Biochemist: The target is the SoxS protein from Paracoccus: MFRPALLAAALLAFPAAAEAPVDEGIRLLMLDRAGCIYCAQWKREILPAYARNPDGKAAPLAIVDIDGPFPDGLALDRMPVLTPTFVLLRDGIELGRIEGYAGRDFFWPMIGRLLDQGGVAVPGG

The starting minibinder is: MKIEEIKELAEEIIEEFREEIDENLPPDSLREKLENYFEHQAEELLKFIEENPNEEAALEYLESFVSAFEDYKEMYFEMKAKQ

Folding the sequences together gives this model.
């Protein structure tokens, strides 16, 4: 019986386990904290459909605990202080941020403005 | 600036923003969402100042609070202008 376990491990371990580094390309960093009511609301209302939105495709999400440790390679304009905070990054460098979450009606227009101000091209947009 | 003075300033700013919402934003569901966000963030700001009596950190939080409110207010009016 040849190596069936090796074949299964190769299929499961590498494509699904790897996340793109937050310090490469365009990313949206979401600063989170346990017990944050509006973080939980954002996760219910936005997160399930985030990757399907054209703006979300342009800025793949990374969720990080605001209390650290932060991923290496970030150059933020200032330390984030409230949750949720959303930071648009290019190669780890902050292009701008949205502080707070006031519901889905505000979220997508504010993301769109942030991407535009950051000079980020959005397919279909 | 002393932590007690920062707390008093935060309370004054919160009240000014409440008055601005009441006086300048038409009552609608979008304003209600902005108000809910604002009141929650105001509560969190005052809690942060109380629990973290560091003047520099408190001022940074207050600055973020002010900047965020102005940003959401600007977006509110941008969205209303498109209706």
């Amino acid at each position: 019986m040849f190596r069936p376990a090796l074949l299964a491990a190769a299929l499961l371990a590498f494509p699904a386990a790897a996340e793109a580094p937050v310090d490469e390309g365009i990313r949206l960093l979401m600063l989170d904290r346990a017990g944050c009511i509006y973080c939980a609301q954002w996760k219910r209302e936005i997160l399930p459909a985030y990757a399907r939105n054209p703006d979300g495709k342009a800025a793949p999400l990374a969720i990080v605990d605001i209390d650290g440790p932060f991923p290496d390679g970030l150059a933020l304009d200032r330390m984030p202080v409230l949750t949720p905070t959303f930071v648009l990054l290019r190669d780890g460098i902050e292009l701008g941020r949205i502080e707070g979450y006031a519901g889905r009606d505000f979220f997508w227009p504010m993301i769109g403005r942030l991407l535009d101000q950051g000079g980020v091209a959005v397919p279909g947009g | 600036m002393k932590i007690e003075e920062i707390k008093e300033l935060a309370e004054e700013i919160i009240e000014e923003f409440r008055e601005e919402i009441d006086e300048n934003l038409p009552p609608d569901s979008l304003r209600e969402k902005l108000e809910n966000y604002f009141e929650h963030q105001a509560e969190e700001l005052l809690k942060f100042i109380e629990e973290n009596p560091n003047e520099e950190a408190a001022l940074e939080y207050l600055e973020s609070f002010v900047s965020a409110f102005e940003d959401y207010k600007e977006m509110y009016f941008e969205m209303k202008a498109k209706q």

Structural biologist: Every structure and binding outcome here is predicted, and none is measured.

Biochemist: How does the binder mutation L30→N fare against the target?

Structural biologist: About equally, by prediction, so the parent sequence stays. In helix 2, leucine and the more polar asparagine both rest against target F106, suggesting that this contact doesn't require a hydrocarbon side chain.

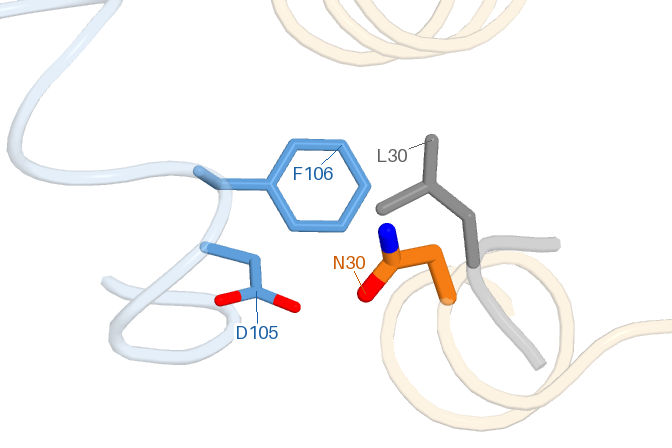
L30→N near target D105 and F106, with the old side chain gray, the new one orange and target residues blue. These views use one predicted model apiece and draw its polar contacts as dashes; the text goes by what most predictions agree on, which may be fewer bonds.

Biochemist: Does Y61→I/Y72→R/Y76→F make the binder stickier?

Structural biologist: No, it is predicted to be far less sticky. In helix 3, position 61 still meets target V81 and L82, and 76 still meets F106. Arginine at 72 hydrogen-bonds to the target backbone but loses tyrosine's packing against I98, A102 and F106. Charge may suit that nonpolar patch poorly.

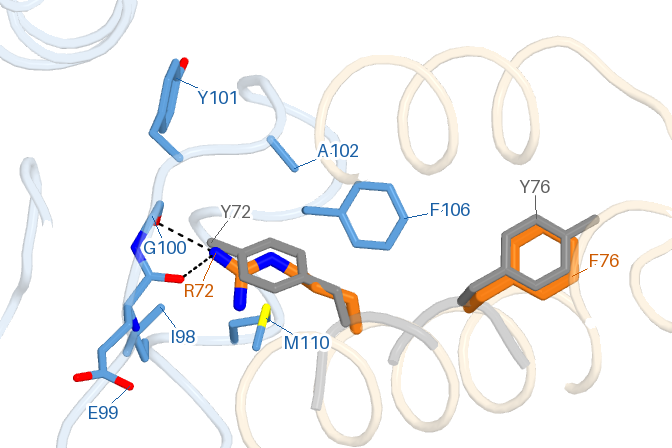
Y72→R/Y76→F beside target I98 through A102, F106 and M110.

Biochemist: Does binding get better or worse with Y37→I?

Structural biologist: Better, the predictions say, and this becomes the parent sequence. The helix 2 tyrosine hydrogen-bonds to the backbone of target E99 and touches G100 and A102; isoleucine sits against Y101 and A102. Binder Q41 and Y72 now bond to that E99 backbone, so the smaller side chain may let its neighbors settle in.

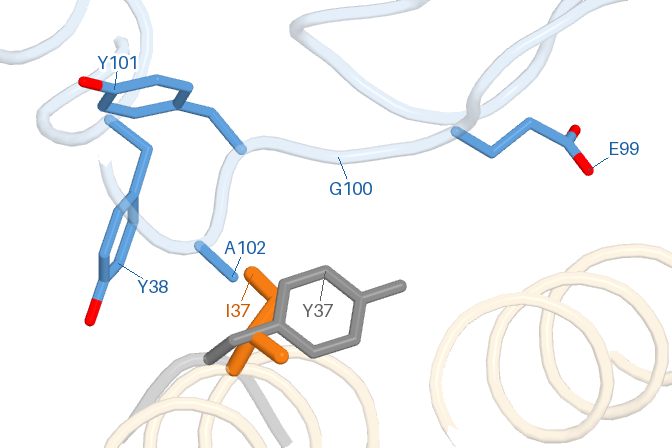
Y37→I with target Y38 and E99 through A102.

Biochemist: What is the expected outcome of N36→L/E78→K/M79→T?

Structural biologist: Diminished binding is expected. Position 36 only grazes target Y38 either way. In helix 3, lysine at 78 replaces a salt bridge to target R113 with a nearby like charge, and threonine at 79 loses methionine's contacts with target F106 and P109. Either change could hurt.

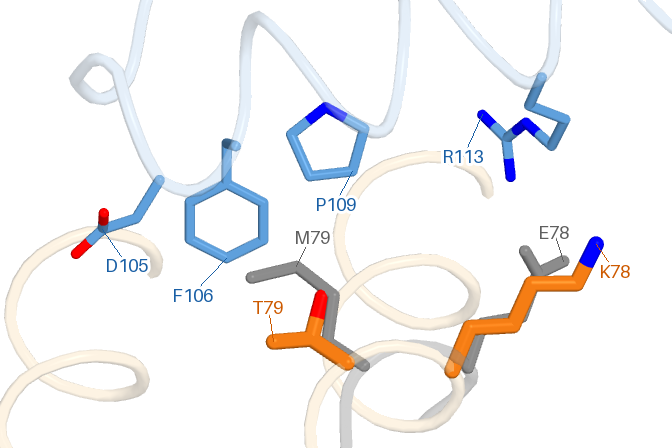
E78→K/M79→T with target D105, F106, P109 and R113.

Biochemist: How does N36→A/Y61→M/Y72→T compare with the parent sequence?

Structural biologist: It is predicted to fare about equally and isn't kept. Positions 36 and 61 hold their contacts. Threonine at 72 retains only target F106, giving up A102, M110 and tyrosine's backbone hydrogen bonds. New contacts, from binder L30 to target D105 and binder D71 to target R113, may compensate.

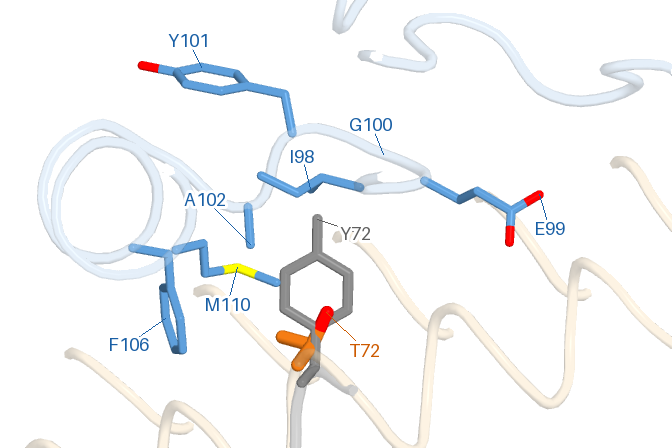
Y72→T beside target I98 through A102, F106 and M110.

Biochemist: Is the binder stickier with S64→D/Y72→D/E78→Q?

Structural biologist: No, far less sticky in the prediction, which finds no reliable bound arrangement. In the parent sequence, S64 hydrogen-bonds to target E99, Y72 lies against target F106 and M110, and E78 pairs with target R113. Acids beside a glutamate and a nonpolar patch could be costly, as could neutralizing position 78.

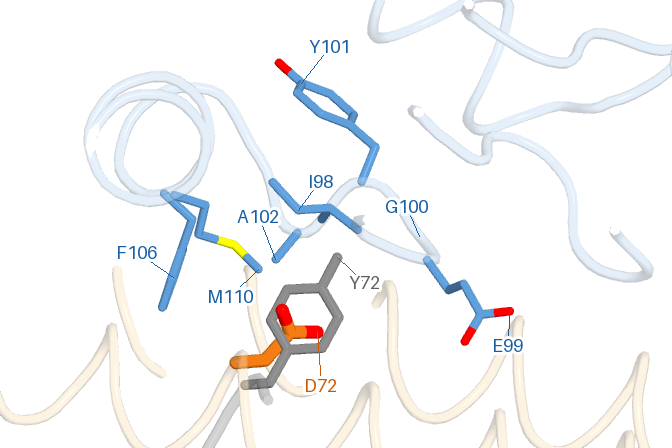
Y72→D with target I98 through A102, F106 and M110.

Biochemist: Is binding better or worse with E74→D?

Structural biologist: Most likely neither, by prediction, so glutamate stays. The shorter aspartate in helix 3 scarcely reaches target R113, which suggests that the original salt bridge is dispensable.

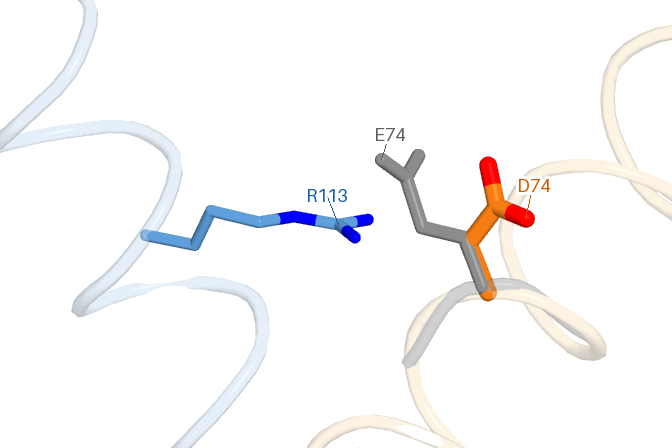
E74→D beside target R113.

Biochemist: What should we expect from Y72→E/M75→P/Y76→R?

Structural biologist: Greatly diminished predicted binding, with no dependable placement on the target. All three original residues touch target F106, and binder M75 also reaches P109, M110 and R113. Charges probably suit this surface poorly, and proline may disrupt helix 3.

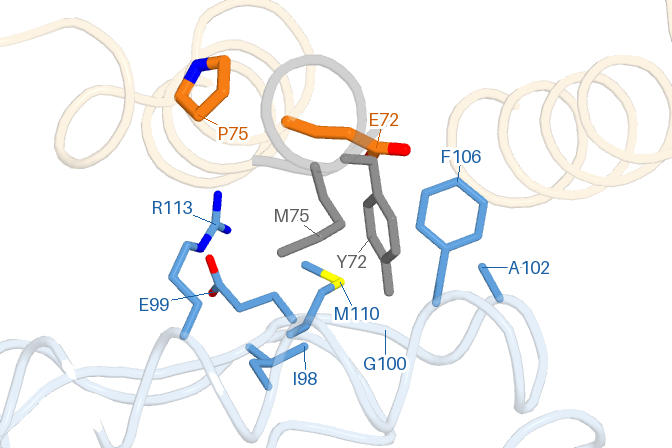
Y72→E/M75→P laid onto the earlier design's pose, near target E99, G100, F106, M110 and R113.

Biochemist: How does N36→D/A68→V/Y72→W fare?

Structural biologist: Far worse, as modelled. Position 36 still brushes target Y38, and valine at 68 makes fuller contact with target E99. Tryptophan keeps tyrosine's packing but loses the hydrogen bonds to the backbone of target G100 and Y101. Added bulk may crowd the interface, though no single mutation can be blamed.

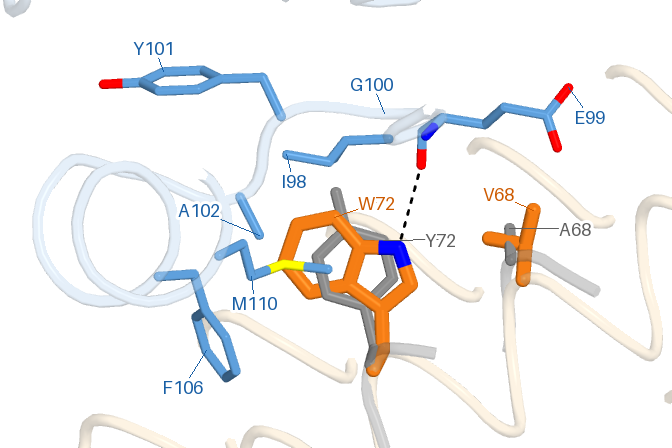
A68→V/Y72→W with target I98 through A102, F106 and M110.

Biochemist: Does H40→Q/Y76→K/E78→D make it stickier?

Structural biologist: No, it is computed to be much less sticky, and its placement is uncertain. In the parent sequence, H40 leans on target Y38, Y76 on target F106, and E78 pairs with target R113. Removing both rings while shortening the acid may weaken these contacts together.

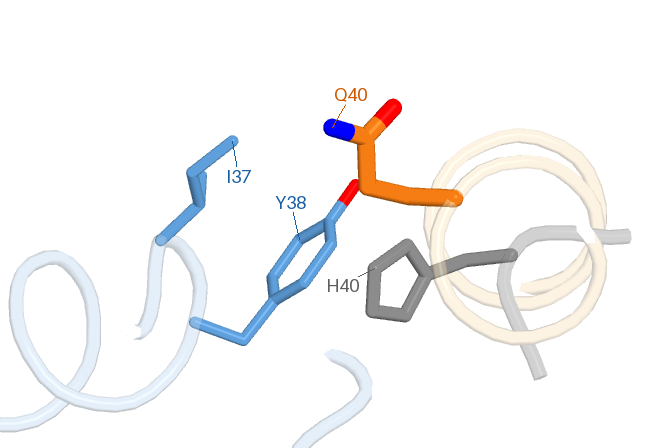
H40→Q beside target I37 and Y38.

Biochemist: Does binding get worse or better with F17→L/Q41→H/Y72→H?

Structural biologist: Better, by prediction, and all three mutations join the parent sequence. Position 17 in helix 1 has no lasting target contact before or after. In helix 2, position 41 trades its bond to the target E99 backbone for packing against L82. Histidine at 72 loses tyrosine's backbone bonds but fits against target G100, F106 and M110. Compact rings may suit both sites, but this step doesn't separate their contributions.

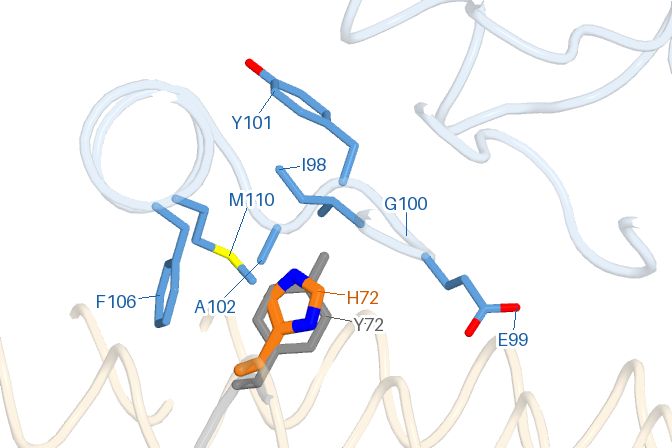
Y72→H with target I98 through A102, F106 and M110.

Biochemist: What is the expected outcome of L30→E/K33→Y/E78→N?

Structural biologist: Sharply diminished binding is expected. Glutamate at 30 keeps target F106 but loses D105, perhaps through repulsion. Tyrosine at 33 replaces lysine's glancing contacts with packing against target G103 and F106, while asparagine at 78 forfeits the salt bridge to target R113. Binder L34 and H72 also lose their hold on F106.

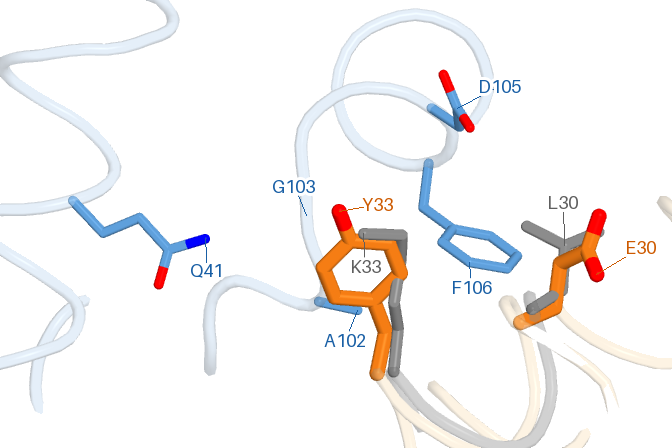
L30→E/K33→Y near target A102, G103, D105 and F106.

Biochemist: How does S64→L fare?

Structural biologist: Worse, in the prediction. Leucine touches target V81, L82 and E99 but cannot make serine's hydrogen bond to E99, and binder H72 loses target F106. A small hydroxyl seems more useful here than extra nonpolar contact.

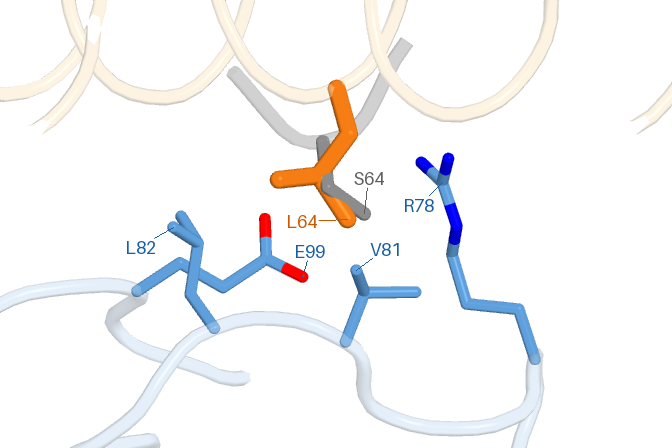
S64→L with target R78, V81, L82 and E99.

Biochemist: Is S64→N/H72→A/M75→D any stickier?

Structural biologist: No, it is predicted to be far less sticky, with no trustworthy bound structure. The mutations remove the serine that bonds to target E99, along with the ring and methionine covering target F106 and M110. Alanine and a charged aspartate are probably poor substitutes on that patch.

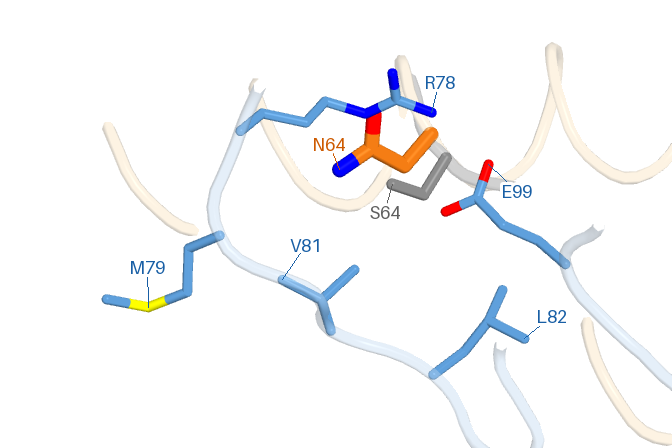
S64→N laid onto the earlier design's pose, near target R78, V81, L82 and E99.

Biochemist: Is binding better or worse with I37→V?

Structural biologist: Most likely neither, as computed, so isoleucine stays. Valine keeps target Y38 and A102 but loses Y101, a contact that appears to matter little.

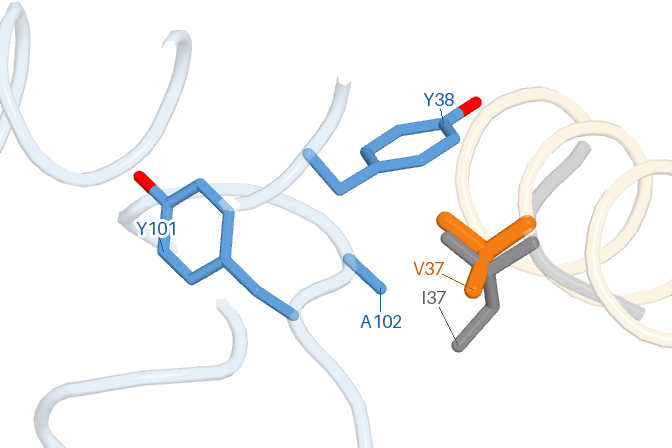
I37→V beside target Y38, Y101 and A102.

Biochemist: What should we expect from H72→L/M75→V/E78→W?

Structural biologist: Much weaker predicted binding, without a convincing docked arrangement. Tryptophan cannot form the salt bridge to target R113, and leucine and valine may fit target F106 and M110 less well than histidine and methionine do. Hydrophobicity alone seems insufficient.

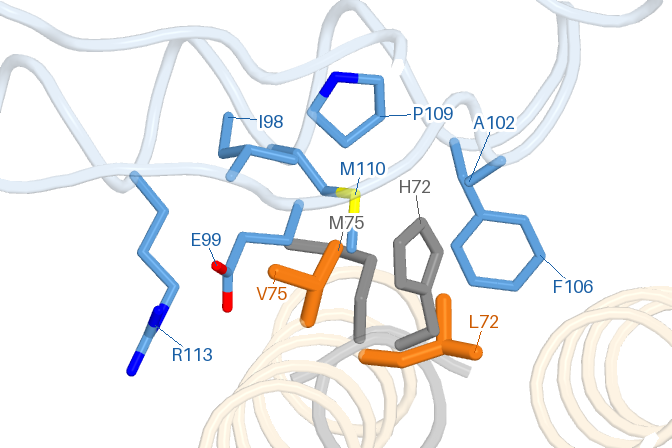
H72→L/M75→V near target A102, F106, P109, M110 and R113.

Biochemist: How does S64→N/F65→Y/Y76→M fare?

Structural biologist: Far worse, by prediction. Asparagine at 64 hydrogen-bonds to target R78 instead of E99. Position 65 goes from no stable contact to skimming target L82, and methionine at 76 still meets target F106. Losing the E99 bond or the ring at 76 may matter, but the contacts don't explain so large a drop.

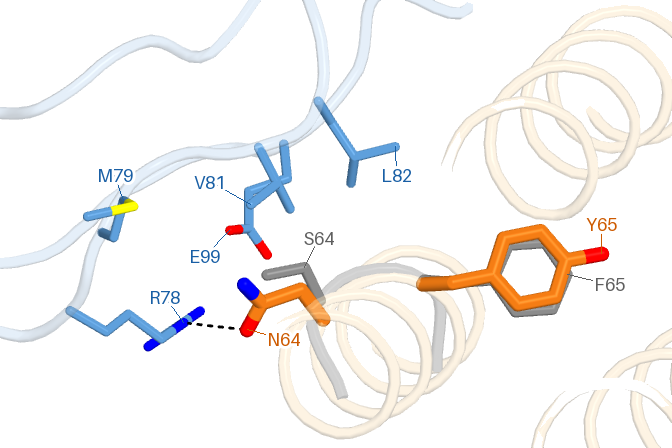
S64→N/F65→Y with target R78, V81, L82 and E99.

Biochemist: Does I37→M make the binder stickier?

Structural biologist: No, about equally sticky as modelled, so it isn't kept. Methionine retains isoleucine's partners, adding target G100 and a backbone hydrogen bond with target Y38. Binder N36 and H41 gain hydrogen bonds too, while binder Y61 loses target L82. Extra contacts need not improve predicted binding.

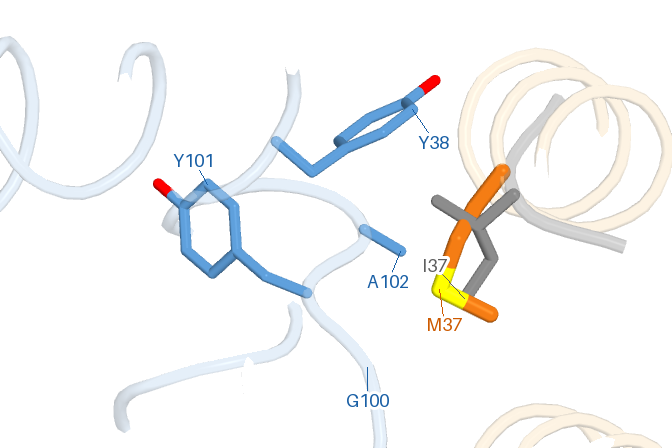
I37→M beside target Y38, G100, Y101 and A102.

Biochemist: Which design comes out best overall?

Structural biologist: The one carrying F17→L/Y37→I/Q41→H/Y72→H, predicted to bind better than the start through a confidently modelled interface: MKIEEIKELAEEIIEELREEIDENLPPDSLREKLENIFEHHAEELLKFIEENPNEEAALEYLESFVSAFEDHKEMYFEMKAKQ

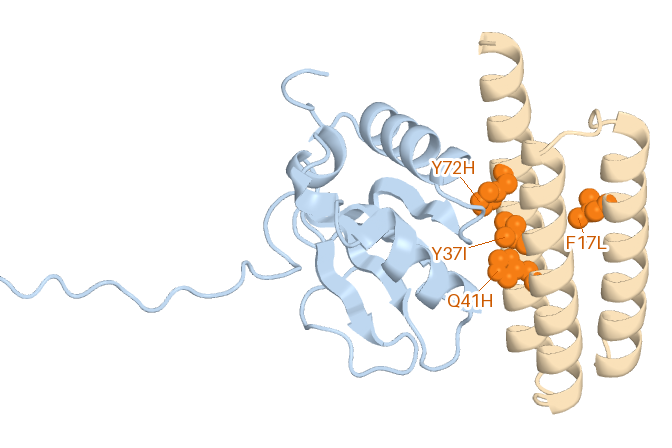
The whole final complex, with the target pale blue, the binder pale orange and side chains that differ from the start as orange spheres.

Biochemist: What does this target want from a binder?

Structural biologist: The predictions favor covering target F106 and its surroundings with binder L30, L34, H72, M75, Y76 and M79. At binder position 37 they prefer an aliphatic side chain to tyrosine, with isoleucine, valine and methionine about equal. Binder H40 meets target Y38, while binder H41 and Y61 meet target L82.

They also favor serine at 64 for bonding to target E99 and, less certainly, glutamate at 78 opposite target R113. Position 72 accommodates histidine, tyrosine or threonine in the combinations tried. The predictions argue against leucine at 64 and, though only from combined mutations, against charges at 72, 75 or 76, added bulk at 68 and 72, and proline in helix 3.